Designing a minibinder against thioredoxin

A phenylalanine on a helix of thioredoxin, the target, offers its aromatic ring to a binder, with small hydrophobic residues, glutamates and a stretch of loop nearby. The structures and binding effects described here all come from computational prediction, and none has been measured in a laboratory.

The target sequence is: MTRSTLQAVTDRDFARVVEASSVPVLVEFWKPACGHCRALMKELEQLQEELEEQVAILTMNVEEQFQIAAELEIASLPALALYKNGELVTFIGGLGKKEAIRTKIETALSG

The starting binder, of 86 residues, is: NEEDASPEDRERAREADRGVSRAYVAVILGPPDPARARRDALRYFRQAHAALRRIEDPDLRREVRERSEELLERAGLLHLFREAAQ

Predicted structure:
Amino acid sequence: MTRSTLQAVTDRDFARVVEASSVPVLVEFWKPACGHCRALMKELEQLQEELEEQVAILTMNVEEQFQIAAELEIASLPALALYKNGELVTFIGGLGKKEAIRTKIETALSG
Amino acid sequence: NEEDASPEDRERAREADRGVSRAYVAVILGPPDPARARRDALRYFRQAHAALRRIEDPDLRREVRERSEELLERAGLLHLFREAAQ
Repeated sequence: MTRSTLQAVTDRDFARVVEASSVPVLVEFWKPACGHCRALMKELEQLQEELEEQVAILTMNVEEQFQIAAELEIASLPALALYKNGELVTFIGGLGKKEAIRTKIETALSG
Repeated sequence: NEEDASPEDRERAREADRGVSRAYVAVILGPPDPARARRDALRYFRQAHAALRRIEDPDLRREVRERSEELLERAGLLHLFREAAQ
């Protein structure tokens, strides 16, 4: 299959790309053998197009970039972490369609 | 500093980080099978150590090892990482 259109983030550039972002950032933690992760990624690719520049959706492959996942104590995949103003706001729970994920993002950001 | 390292040493550092990452995933994010998780983690940590030994710049080698050891200690995996070095 072709590569994802979502931007990949590394442990080294996480602070610059995620924590210093001027917009909220959603990070999907995933691994290649995780089918649910790849299915979620397809939904997130469509969601990124709809959100344009309002929220940046990024990916981290934990088989190559373990440090942020370890710091966040991620214990299952996929995991969706929502950042705003350099800080973790919440994890977006539940696998689902892009519409449900968008609603959860909007609810989390309206605090 | 890794950004100033030779292309070869940067690749070796990436290989070491990949081995550590795969070991972490095998134990923390893999199926709940302790014997398999330990076996896989030791294999991946041995690969990480092999890559570390190939890093020619001693300061880079120490930096890569130490940052991995800090996080592995917090994850409860440092003992396996050290066991794999023997």

At the start, Val20, Ser21 and Tyr24 on the binder's first helix and Leu71 on its third surround that ring, target Phe66. Further along the first helix, Val25 and Leu29 reach target Val62. Each trial alters the baseline, meaning the best design so far, and its substitutions are kept only if it comes out ahead.

What happens with Y24E, which replaces a first-helix tyrosine resting on target Phe66 and Ala70? The variant comes out behind in the prediction. It has no reliable placement on the target, probably because a charged glutamate is a poor substitute for a ring against this nonpolar patch.

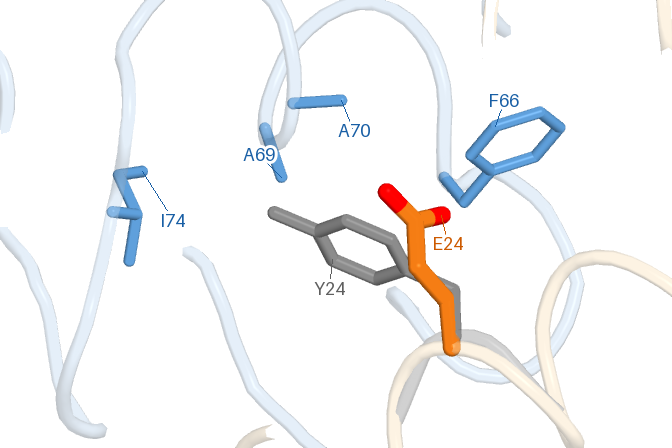
Y24E laid onto the earlier pose near target Phe66 and Ala70, with the old side chain gray, the new one orange and target residues blue. Here and below, any dashes link polar atoms that lie close in one sampled model; the text goes by what most predictions agree on, which may be fewer bonds.

How does L71H fare, given that the third-helix leucine touches target Phe66 and Gln67? It comes out ahead and becomes the baseline. Histidine keeps both contacts and adds a hydrogen bond to target Glu71, so a ring with polar atoms seems to suit this edge of the site.

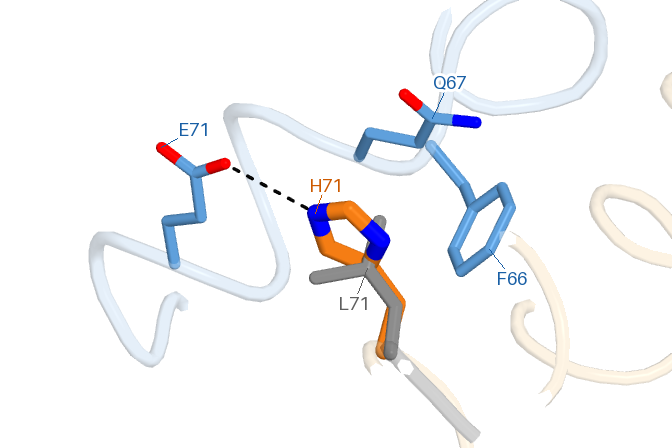
L71H beside target Phe66, Gln67 and Glu71.

What about S6P + R18E, changing a loop serine with no steady target contact and a first-helix arginine that forms a salt bridge with target Glu64? The prediction puts the pair far ahead, and both are carried forward. The binder shifts: Glu18 and Arg22 meet target Phe66, Ser21 moves from target Glu63 and Glu64 to Gln67, and Tyr24 gains a hydrogen bond to the backbone of target Glu73. Binder Val20 leaves the phenylalanine. Losing the salt bridge may free the helix to move, though this trial alone cannot separate the two substitutions.

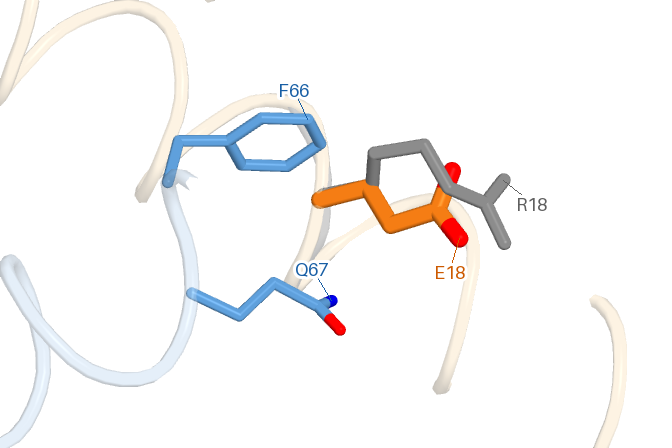
R18E near target Phe66 and Gln67, with the old binder laid onto the new pose.

What if E18R restores the arginine in place of the glutamate touching target Phe66, while binder Pro6 stays? This falls far behind. The salt bridge to target Glu64 returns, the binder shifts, and its Ser21, Arg22 and Tyr24 lose their new contacts. Proline alone is therefore insufficient, and in this sequence position 18 appears to steer the pose.

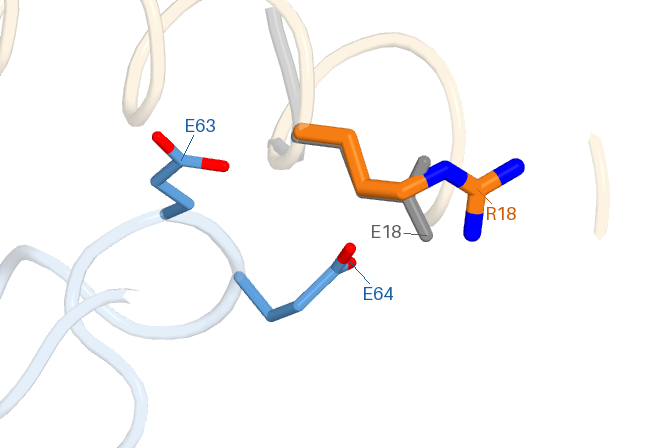
E18R near target Glu63 and Glu64, with the old binder laid onto the new pose.

Does R54E matter, reversing a second-helix charge that has no lasting contact with the target? The prediction is about level, so the baseline keeps Arg54. The glutamate finds no partner either, which probably explains the indifference.

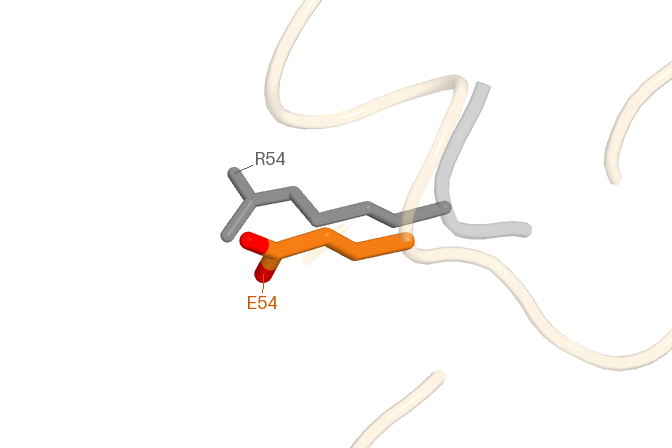
R54E, with no target residue close enough to draw.

Binder Leu29 nestles among target Val62, Ile74, Ala75, Ser76 and Leu77 and makes a backbone hydrogen bond to Lys31, so what does L29I do? It comes out behind. The hydrogen bond survives, but the packing shrinks to target Ile74 and Leu77. Isoleucine is just as greasy but branches closer to the backbone, suggesting that this pocket is sensitive to shape.

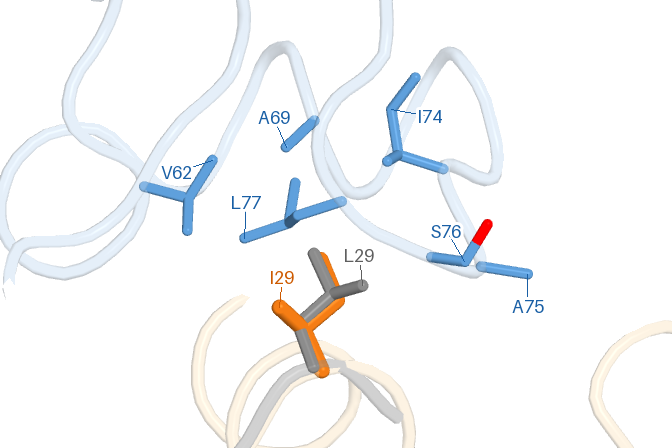
L29I among target Val62, Ile74, Ala75, Ser76 and Leu77.

How does the first helix take R14Y + R22D, when Arg14 has no steady partner and Arg22 lies against target Phe66? The design lands far behind, with no dependable bound arrangement. Aspartate may be too short to cover the ring as arginine's long chain does, but the tyrosine could share the blame.

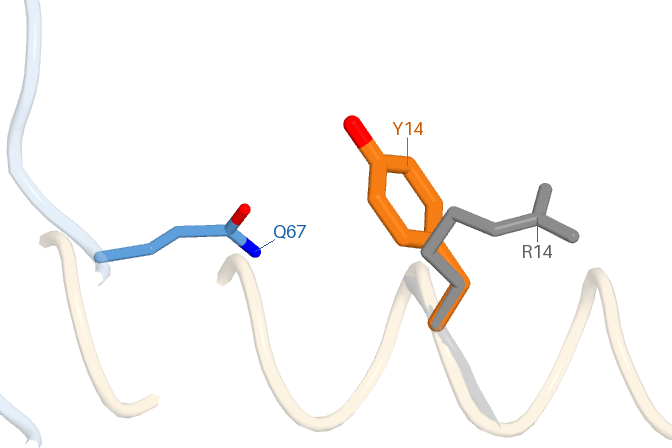
R14Y laid onto the earlier pose near target Gln67.

What follows from Y24A, now that the tyrosine touches target Ala70, Glu73 and Ile74 and hydrogen-bonds to the backbone of the latter two? Alanine comes out far behind, and the binder's position becomes uncertain. A methyl group can replace neither the ring's surface nor the hydroxyl's bonds, and both losses plausibly count.

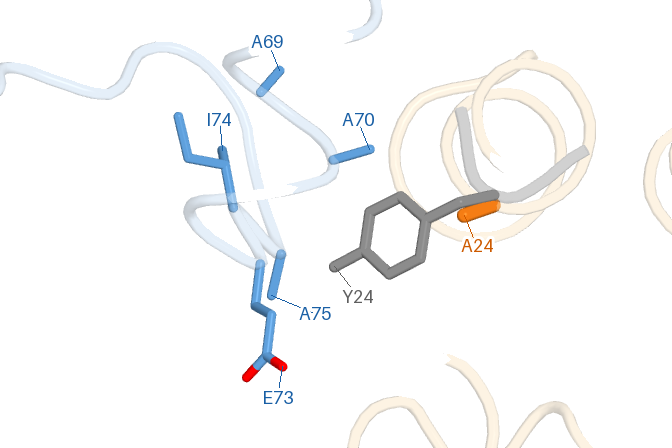
Y24A beside target Ala70, Glu73 and Ile74.

Where does E18S + Y24F + V25A lead, altering that same tyrosine and two first-helix residues that touch target Phe66? It ends up far behind the baseline. No convincing complex emerges. Phenylalanine keeps the ring without the hydroxyl, while serine and alanine offer less packing surface, and any of these losses could be responsible.

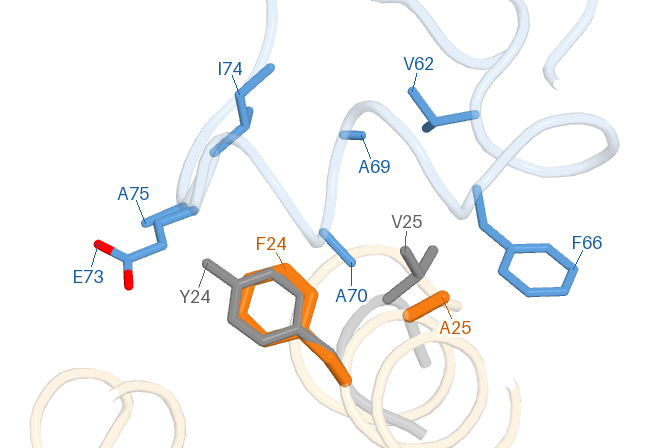
Y24F and V25A near target Val62, Phe66, Glu73 and Ile74.

In the current pose, binder His71 sits against target Ala70 and Glu73 and hydrogen-bonds to the Ala70 backbone, so what does H71F change? The two designs come out roughly even, and histidine stays. Phenylalanine touches the same residues without the hydrogen bond, which suggests that a flat ring supplies much of what this position contributes.

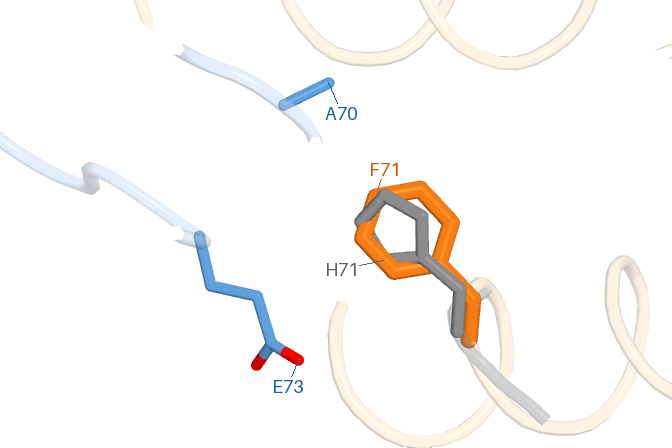
H71F against target Ala70 and Glu73.

What comes of E18K + L29K, placing lysines where glutamate meets target Phe66 and leucine fills the pocket by target Val62 and Leu77? The prediction leaves this variant far behind and cannot place it with confidence. Burying a charge in the hydrophobic pocket is a likely cost, although neither lysine is tested alone.

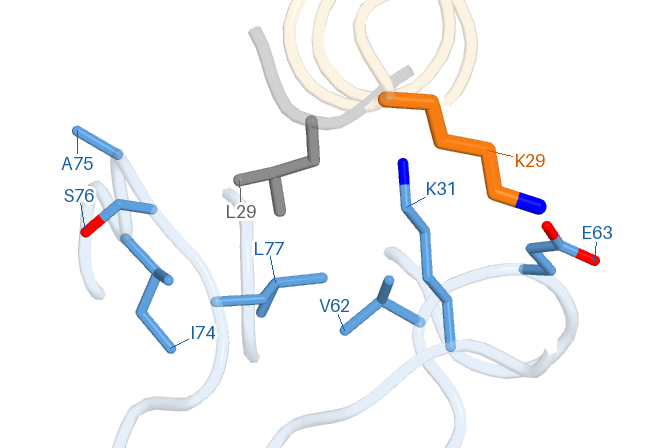
L29K laid onto the earlier pose near target Lys31, Val62, Ile74 and Leu77.

How about E18K + R22Y + Y24W, replacing two neighbors of target Phe66 and the tyrosine bonded to the target's loop backbone? This combination trails far behind, without a settled pose. Tryptophan is bulkier than tyrosine and lacks its hydroxyl, so it may fit the loop poorly, but the other substitutions cloud the cause.

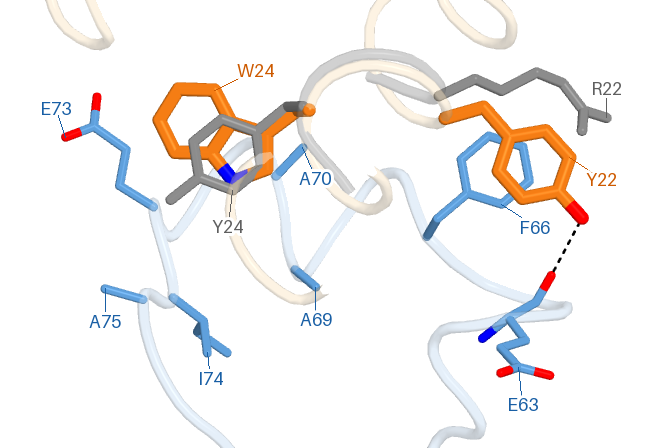
Y24W and R22Y near target Phe66, Ala70, Glu73 and Ile74.

What does E18R + V25G + H71Q do, when Glu18 and Val25 touch target Phe66 and His71 touches target Ala70 and Glu73? It comes out far behind, and no trustworthy docking results. Glycine removes a hydrophobic side chain and tends to loosen helices, glutamine gives up a ring, and arginine reverses a charge, so several effects may combine.

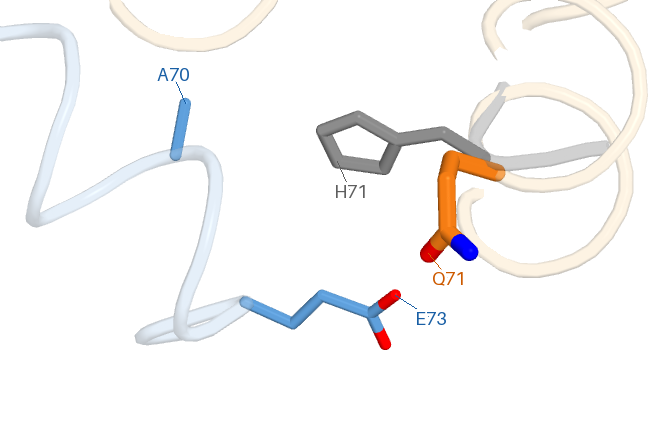
H71Q laid onto the earlier pose beside target Ala70 and Glu73.

And R22L + V25W + H71N, which changes the same histidine along with the arginine and valine lying on target Phe66? The result is far behind the baseline, with the binding geometry unresolved. Tryptophan may crowd the space that valine occupies, though its effect cannot be separated from the other two.

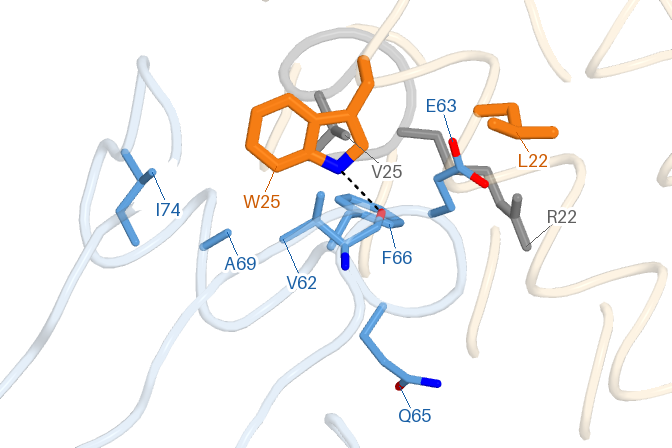
V25W and R22L near target Val62, Glu63 and Phe66.

What happens under R14E + E18R + E56R, where Glu18 touches target Phe66 but first-helix Arg14 and loop Glu56 have no steady contact? The trio comes out ahead in the prediction and becomes the baseline. Arg18 now rests on target Gln67 instead of pairing with Glu64, while Glu14 and Arg56 stay off the target. The contacts do not explain why arginine behaves differently here. One possibility is that binder Glu14, a helical turn away, attracts it and competes with the target for its charge.

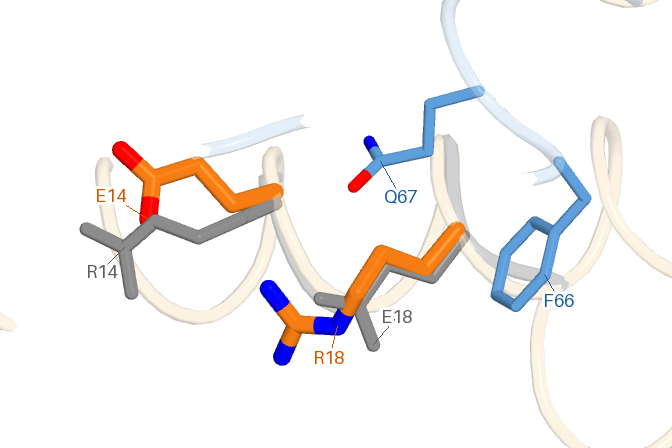
E18R and R14E near target Phe66 and Gln67.

How does R43D + E70R + H71L compare, changing two noncontacting residues on the second and third helices plus the histidine on target Ala70 and Glu73? It drops far behind. Leu71 returns to target Phe66 and Gln67, and the binder slides toward its starting arrangement, with Val20 back on the phenylalanine and Arg22 off it. Neither Asp43 nor Arg70 gains a steady contact, so the leucine may be favoring the old pose.

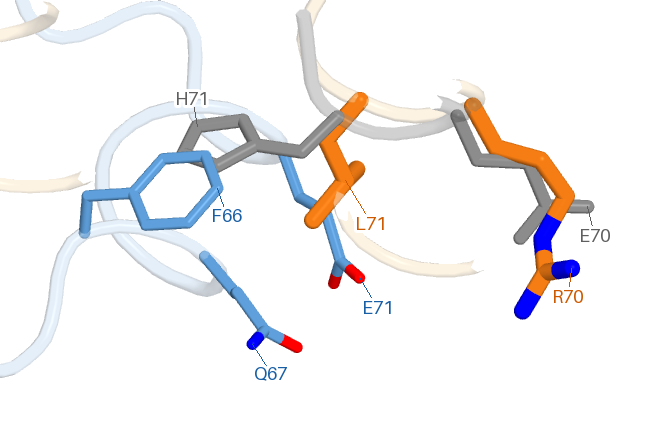
H71L and E70R near target Phe66, Gln67 and Glu71, with the old binder laid onto the new pose.

What of E63R + E70R + H71L, replacing that histidine alongside two third-helix glutamates that make no steady target contact? This too comes out far behind. Leu71 again settles on target Phe66 and Gln67, and binder Arg18, Ser21 and Arg22 lose their contacts there. Binder Glu2 and Glu14 gain salt bridges to target Arg12, apparently without compensating. Leucine remains a suspect, but both trials also share E70R.

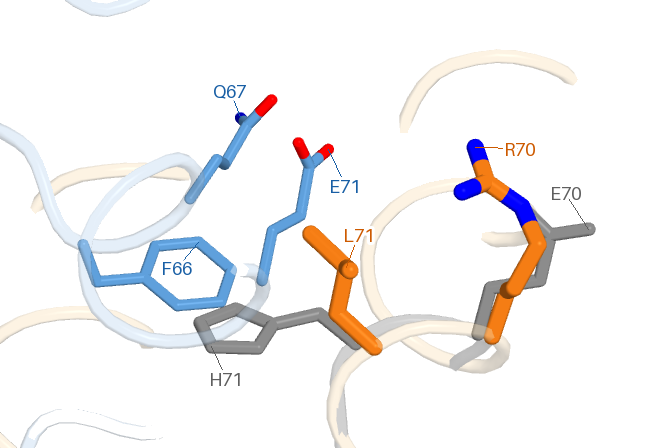
H71L and E70R beside target Phe66, Gln67 and Glu71, with the old binder laid onto this variant's pose.

The best design overall carries S6P + R14E + E56R + L71H, with position 18 back at its original arginine. It comes out far ahead of the start, and its interface is predicted with confidence.

Its sequence is: NEEDAPPEDRERAEEADRGVSRAYVAVILGPPDPARARRDALRYFRQAHAALRRIRDPDLRREVRERSEEHLERAGLLHLFREAAQ

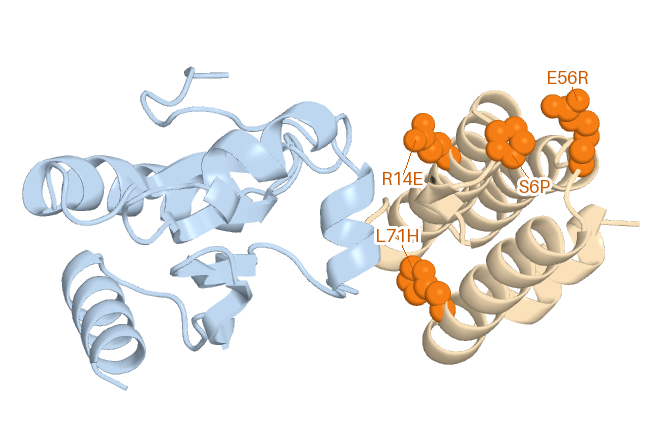
The final complex, with the target pale blue, the binder pale orange and side chains that differ from the start as orange spheres.

The predictions favor a binder whose first helix covers target Phe66 with Ser21, the long chain of Arg22 and a compact, hydrophobic Val25, although the evidence for these comes from contacts and combined substitutions. Single substitutions give firmer support to tyrosine at 24, packing on target Ala70 and bonding to the backbone of Glu73 and Ile74, and to leucine at 29, filling the pocket between target Val62 and Leu77. Position 71 does best with a ring, histidine or phenylalanine, against target Ala70 and Glu73. Binder Ile28 on target Ala75 and a salt bridge from binder Arg74 to target Glu73 also feature, though neither is varied.

The predictions argue against shrinking or charging position 24, changing the branching at 29, and combinations that disturb the residues around target Phe66 or restore leucine at 71. Position 18 depends on its surroundings: glutamate or arginine can serve, and the favored designs keep it near target Phe66 or Gln67 and away from Glu64.